Researcher: The target is the sulfur reduction protein DsrE from Shewanella.

Target sequence: MKQIAVIFRTAPHRNGKAREGLEFALLAANLDQQVSLIFLDEGIFNLLAAQQPELIGNKDYIASFKAVDFYDIEPVLVAEEALAKFSLTQADLLYPASVSNAASIQQHLQSVDEVLVF

Starting minibinder: MKTLEEFRKEQLKEAREFVESYDGPNGYVLLLKRKTGIYSVIFYDEPEPFPDLPEGSRLIDLSDPEEKKRLLEILKNQ

Predicted starting complex, target first:
Amino acid sequence: MKQIAVIFRTAPHRNGKAREGLEFALLAANLDQQVSLIFLDEGIFNLLAAQQPELIGNKDYIASFKAVDFYDIEPVLVAEEALAKFSLTQADLLYPASVSNAASIQQHLQSVDEVLVF
Amino acid sequence: MKTLEEFRKEQLKEAREFVESYDGPNGYVLLLKRKTGIYSVIFYDEPEPFPDLPEGSRLIDLSDPEEKKRLLEILKNQ
Repeated sequence: MKQIAVIFRTAPHRNGKAREGLEFALLAANLDQQVSLIFLDEGIFNLLAAQQPELIGNKDYIASFKAVDFYDIEPVLVAEEALAKFSLTQADLLYPASVSNAASIQQHLQSVDEVLVF
Repeated sequence: MKTLEEFRKEQLKEAREFVESYDGPNGYVLLLKRKTGIYSVIFYDEPEPFPDLPEGSRLIDLSDPEEKKRLLEILKNQ
């Protein structure tokens, strides 16, 4: 079982990167990899609202969060510095990500086998 | 639907292209050496304090042309 951290740096729907990152994370978890998610910079906006593709409603976004829980994707980390930069707190998030500082995030990234950035 | 390997190849390609084209003053890459000898590359747009990095790991300032050249060589060889 490989440990894989998936970093999200881009906002939802900006250029498809966040959607690709979620696709990768769910595929890797389905293939028995231990997946963690890390939200940095504008990637934190993926935690604020249901992602609603033009053709699919809130159910697609809700299904994605249920899949994260179903596959035991953990930890799910959000950068303290990113929240502060955009004047947000954990209470603003639609998913209960753990607020983490840069040192804790670095320690996690050091502990995994692979990191991909979206 | 992409395979995991297809995602990995695309991510490596995108990382190389970003490093090659980056010309800003505040670009940093944390280069983490894995136990396998492979490097993970994590991008930051401001300096982060990373004390106690493991052997072979370091923070690279993309404004330093020698550090950038060495990073590009690592990325092309893995």

All structures and binding outcomes here are predictions, with no experiment behind them.

Does M1K+R34Y+D45R+P54N make the binder weaker?

Modeller: Yes, it is predicted to be far weaker, so the starting design remains the parent. Binder Arg34 originally hydrogen-bonds to the backbone of target Leu109, Gln110 and Val112. The mutant cannot be placed reliably, and no single substitution can be blamed.

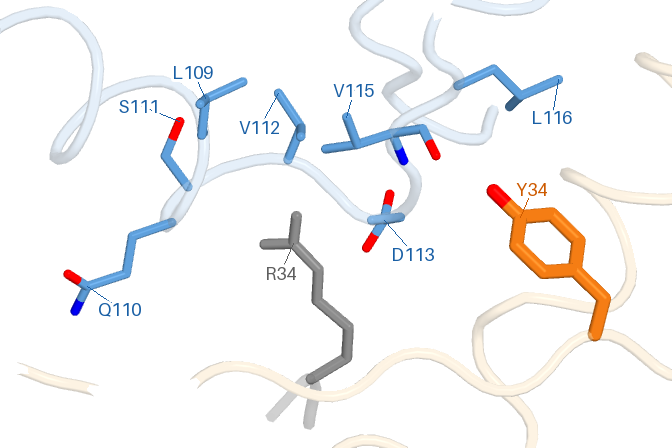
R34Y overlaid on the parent's pose near target Leu109, Gln110 and Val112, with the old side chain gray, the new one orange and target residues blue. Each close-up shows one of several predicted models, with close polar atoms joined by dashes; the description keeps to bonds found in a majority of the models.

Researcher: Is K2N+Q11W+R34F+L53G a downgrade from the parent?

Modeller: Yes, a large predicted downgrade, with no dependable pose. It replaces binder Lys2, which pairs with target Glu20, plus Gln11 and Arg34, which hydrogen-bond to the target backbone. Bulky aromatics may suit those polar contacts poorly.

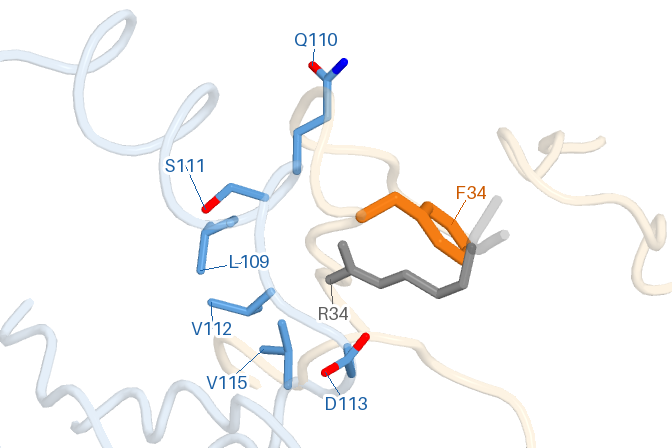
R34F overlaid on the parent's pose near target Leu109 to Asp113.

Researcher: Your verdict on F7M: tighter, looser or the same?

Modeller: Looser, as modelled. Phe7, in the binder's first helix, rests against target Glu20, Glu23, Phe24 and Phe118. The mutant's placement is uncertain, but flexible methionine probably fits those aromatic neighbours less well than a ring.

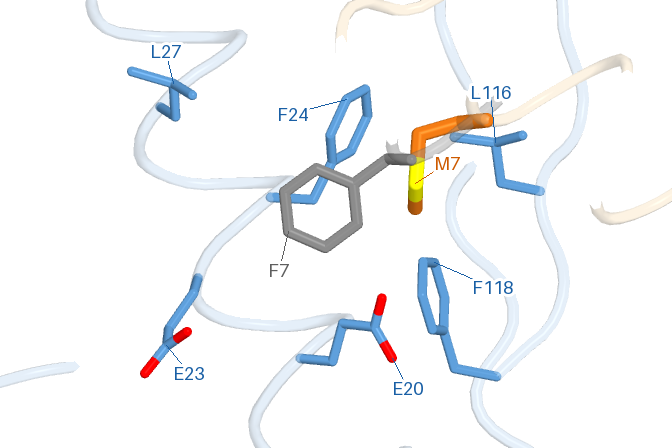
F7M beside target Glu20, Phe24 and Phe118.

Researcher: Does F7Y+R8S+R34K+I42V weaken binding?

Modeller: Yes, predicted binding is much weaker. Besides changing positions 7 and 34, it removes binder Arg8, salt-bridged to target Glu114, and shortens Ile42, which touches target Ile7 and Leu109. No reliable pose emerges, and the effects cannot be separated.

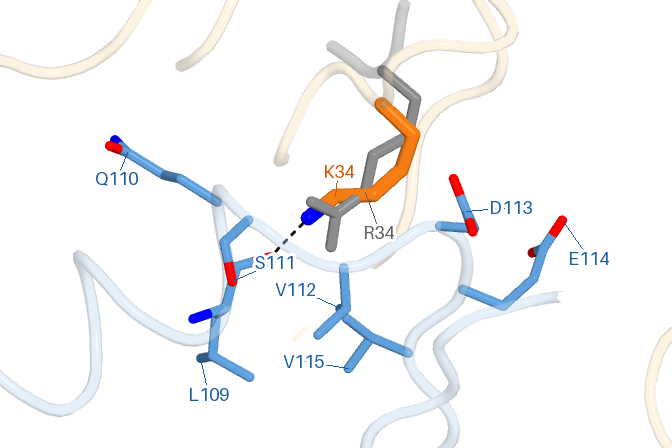
R34K beside target Leu109 to Val115.

Researcher: Should P54K count as a downgrade?

Modeller: No, it is a predicted upgrade and becomes the parent. The binder's loop proline lies against target Gln110, whereas lysine hydrogen-bonds to it through the backbone. Binder Asp52 and Leu53 also gain contacts there, so removing proline may let the loop settle closer.

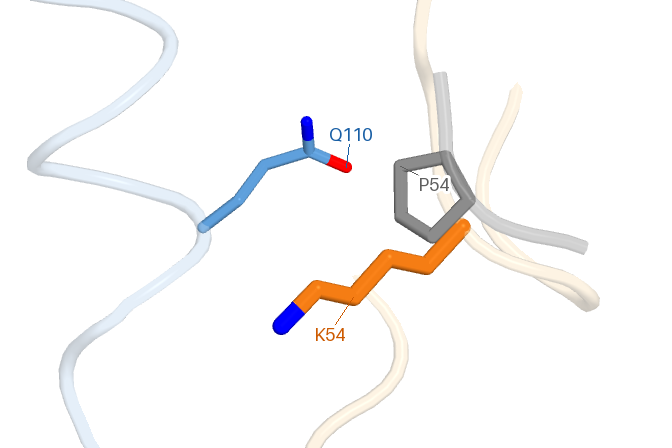
P54K beside target Gln110.

Researcher: Is T3F+L32H+R34I+I42F tighter, looser or unchanged?

Modeller: Far looser in the prediction, with no trustworthy pose. The parent's strand residues Leu32 and Ile42 both touch target Leu109. Added polarity or bulk could disturb that packing, and isoleucine at 34 cannot make side-chain hydrogen bonds.

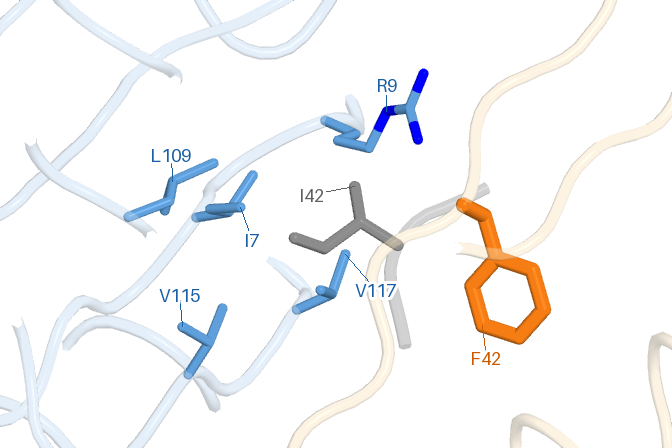
I42F overlaid on the parent's pose near target Ile7, Leu109 and Val115.

Researcher: Does R34E alone give a weaker binder?

Modeller: Yes, it is expected to be much weaker. The mutant's contacts are uncertain, but arginine probably donates hydrogen bonds to the backbone carbonyls of target Leu109, Gln110 and Val112. Glutamate cannot, and target Asp113 and Glu114 may repel it.

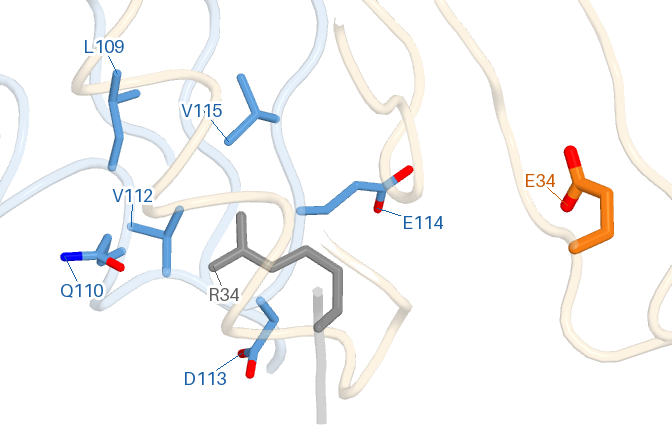
R34E overlaid on the parent's pose near target Val112, Asp113 and Glu114.

Researcher: Is L53R a step down?

Modeller: Yes, a steep one in the prediction. Binder Leu53 sits against target Gln110, and with arginine the binder has no convincing placement. Leucine may help hold this loop in shape.

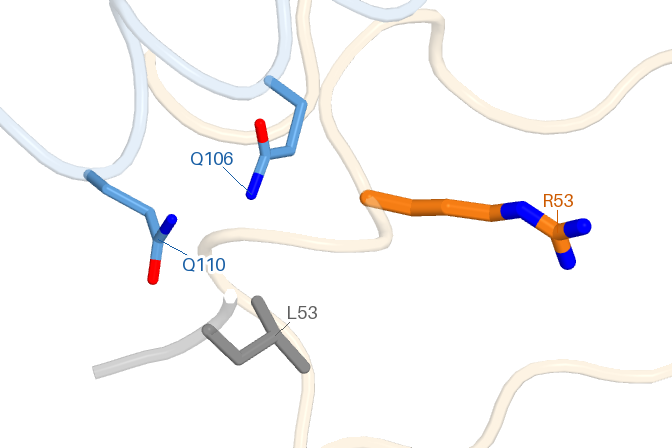
L53R overlaid on the parent's pose near target Gln106 and Gln110.

Researcher: What is the verdict on F7Y alone?

Modeller: Tighter, as computed, and it is carried forward. Tyrosine keeps the ring against target Phe24 and Phe118, reaches Leu116 and hydrogen-bonds to Glu20, although binder Lys2 loses its salt bridge there. A hydroxyl-bearing ring seems suited to this aromatic patch with an acidic rim.

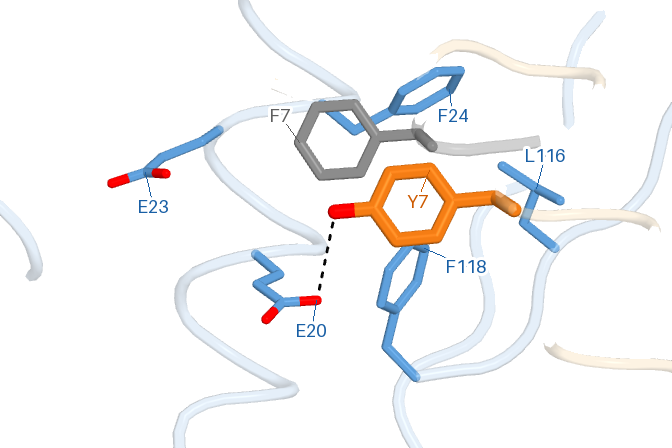
F7Y among target Glu20, Phe24, Leu116 and Phe118.

Researcher: Does K33E weaken the new parent?

Modeller: Yes, predicted binding falls sharply. Neither residue at this binder strand position steadily touches the target. Neighbouring Arg34 loses packing against target Gln110 and Val112, so the effect may be indirect.

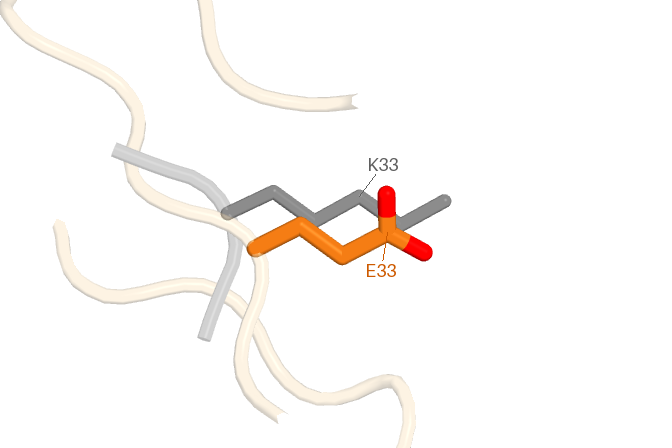
K33E, with no target residue close enough to draw.

Researcher: Would L30Q+I42F+F43Y+K54P be a downgrade?

Modeller: Yes, a large one, as modelled. Binder position 30 loses contact with target Gln106 and the pose shifts. Phe42 reaches target Val117, but binder Tyr7 and Arg34 lose their hydrogen bonds to target Glu20 and Leu109, respectively. Which substitution drives this is unresolved.

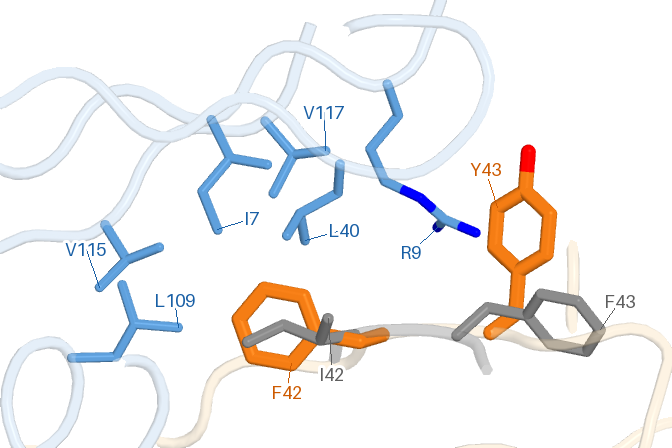
I42F+F43Y near target Ile7, Arg9 and Val117.

Researcher: Tighter, looser or the same for M1W+R34M+T36K+L53S?

Modeller: Much looser, by prediction. Binder Met34 still touches target Val112 and Val115 but lacks arginine's hydrogen bonds. Lys36 gains a salt bridge to target Asp113, while binder Glu14 loses one to target Lys17 and Tyr7 loses its hydrogen bond. The gains apparently fail to cover the losses.

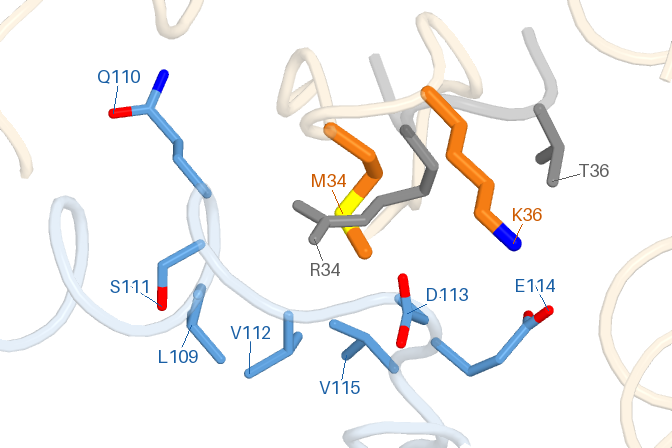
R34M+T36K near target Val112, Asp113 and Val115.

Researcher: Is R34N a weaker binder?

Modeller: Yes, it is predicted to be weaker. The shorter asparagine bonds to the target backbone at Asp113 instead of Leu109 and Val112. Binder Lys35 gains hydrogen bonds, but Phe43, Glu48 and Leu53 lose packing, which may outweigh them.

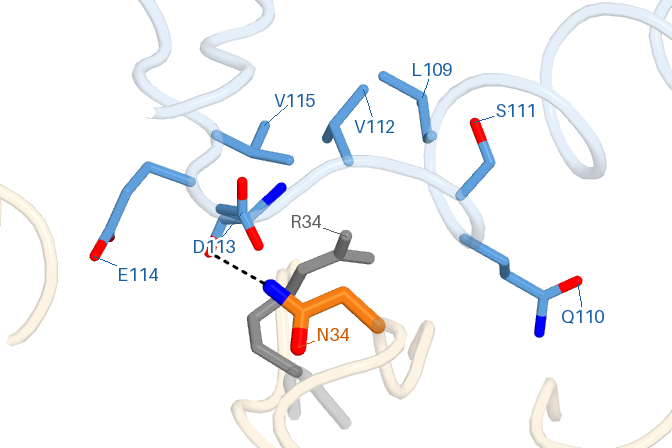
R34N beside target Leu109, Val112 and Asp113.

Researcher: Is Q11S+K35E+E48P+K54P a downgrade?

Modeller: Yes, a severe predicted downgrade. Binder Ser11 still touches target Leu116 but loses glutamine's hydrogen bond to the Val117 backbone, probably for lack of reach. Reversing the charge at binder position 35 removes the salt bridge to target Asp113, and both prolines make little or no contact. Any of these could contribute.

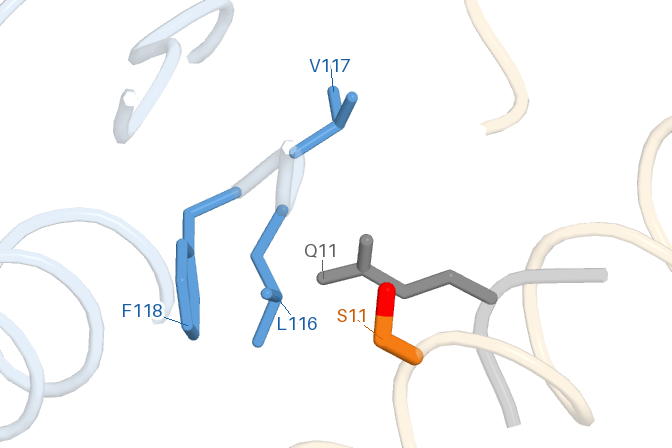
Q11S beside target Leu116, Val117 and Phe118.

Researcher: And the verdict on L32V+K33E+R34N+I38K?

Modeller: Tighter in the prediction, so it becomes the parent. Binder Val32 touches target Gln106 and Gln110 as well as Leu109, and Asn34 bonds to the backbone of target Val112 and Asp113. Lys38, replacing an isoleucine with no steady contact, forms a salt bridge to target Glu114 as binder Arg8 gives one up. K33E and R34N each hurt alone, so the other substitutions, or the combination, appear to compensate.

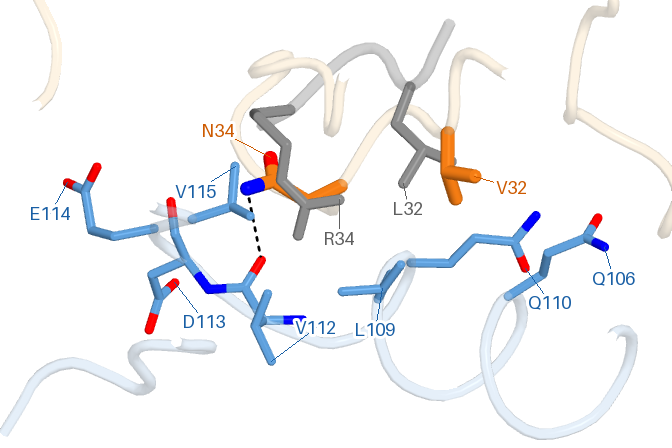
R34N+L32V near target Gln106, Leu109, Val112 and Asp113.

Researcher: Does Q11S+N34K+K35E+K54P weaken it?

Modeller: Yes, greatly, as computed. Binder Lys34 still hydrogen-bonds to the target backbone, but Ser11 again misses target Val117. Glu35 loses everything Lys35 holds, including bonds to target Gln3, Gln110 and Val112 and the Asp113 salt bridge. Charge repulsion is plausible, though not isolated.

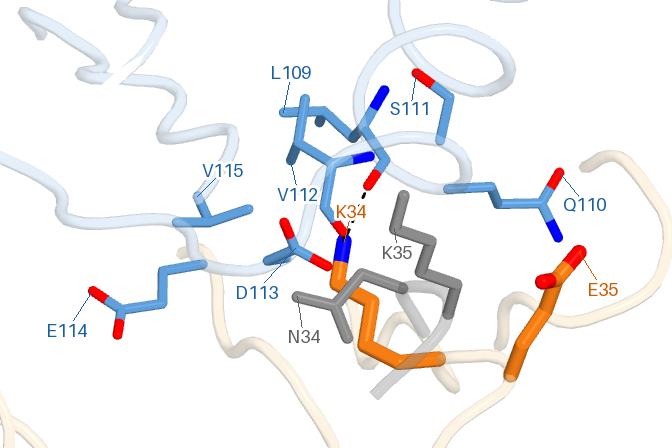
N34K+K35E near target Gln110 to Asp113.

Researcher: Is P51V a step down?

Modeller: Yes, a predicted step down. Proline and valine in this binder loop both only graze the target around Ala102, so the contacts do not explain it.

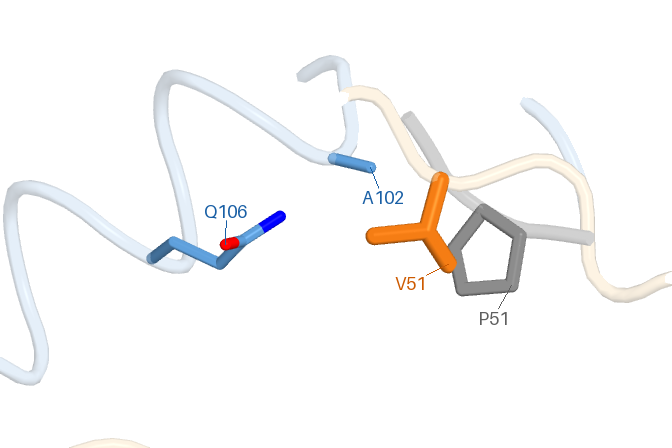
P51V near target Ala102 and Gln106.

Researcher: Is P51M tighter, looser or the same?

Modeller: About the same by prediction, and the parent stays. Methionine makes no lasting target contact, whereas proline brushes target Ala102. Proline itself therefore seems dispensable here.

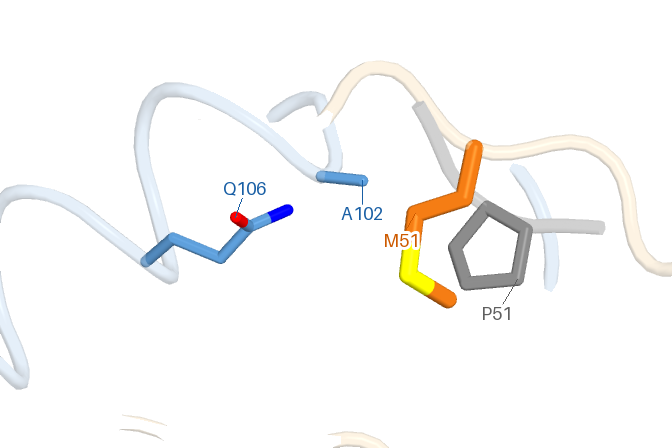
P51M near target Ala102 and Gln106.

Researcher: Does E46L make a weaker binder?

Modeller: Yes, it is modelled as far weaker. The binder's loop Glu46 only skims target Lys85, and leucine finds no steady partner. Binder Asp45 comes near target Asp41, a possible repulsion, but the contacts explain the size of the loss poorly.

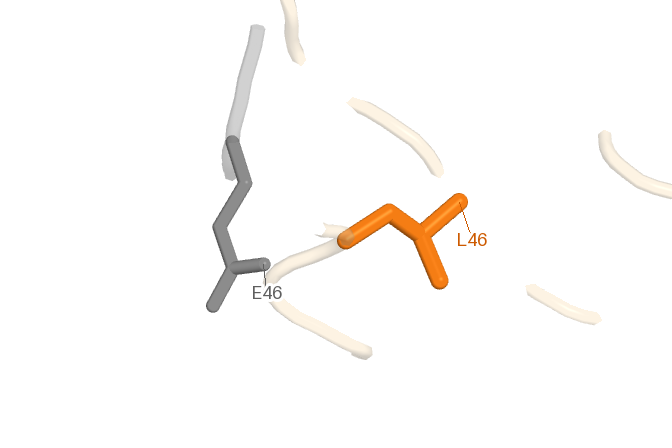
E46L with the parent overlaid on the mutant's pose, and no target residue close enough to draw.

Researcher: Which design is best overall?

Modeller: The one carrying F7Y+L32V+K33E+R34N+I38K+P54K, which is predicted to be far better than the start and has a confidently modelled interface.

Final sequence: MKTLEEYRKEQLKEAREFVESYDGPNGYVLLVENKTGKYSVIFYDEPEPFPDLKEGSRLIDLSDPEEKKRLLEILKNQ

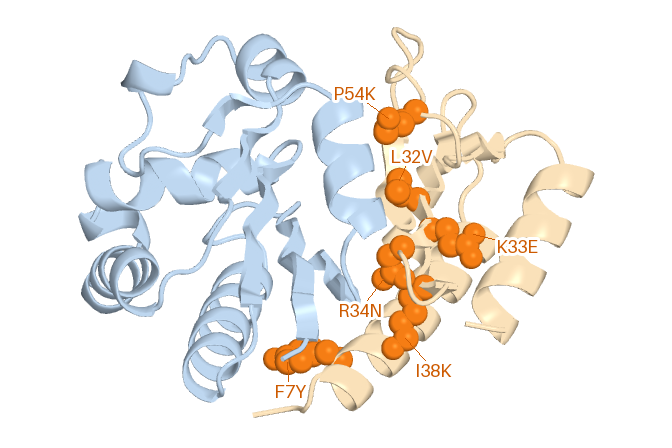
The final complex, with the target pale blue, the binder pale orange and side chains that differ from the start as orange spheres.

Researcher: What does this target want from a binder?

Modeller: On the binder's first helix, the predictions favor an aromatic ring at 7, preferably tyrosine, against target Phe24, Phe118 and Glu20. The best design also keeps Gln11 bonded to the target's Val117 backbone and Glu14 paired with target Lys17.

Along target Leu109 to Glu114, they favor hydrogen-bond donors and positive charge: arginine at binder position 34, or asparagine with its accompanying substitutions, and lysines at 35 and 38. Aliphatic side chains at 32 and 42 cover target Leu109 and Ile7, and lysine outdoes proline at 54, where the loop backbone bonds to target glutamines. Among these positions, only 7, 34 and 54 have support from single substitutions.

The predictions argue against methionine at 7, glutamate at 34, leucine at 46, valine at 51 and arginine at 53, and against K33E or R34N alone. Serine at 11 and glutamate at 35 also look unfavorable, though only from combined mutants.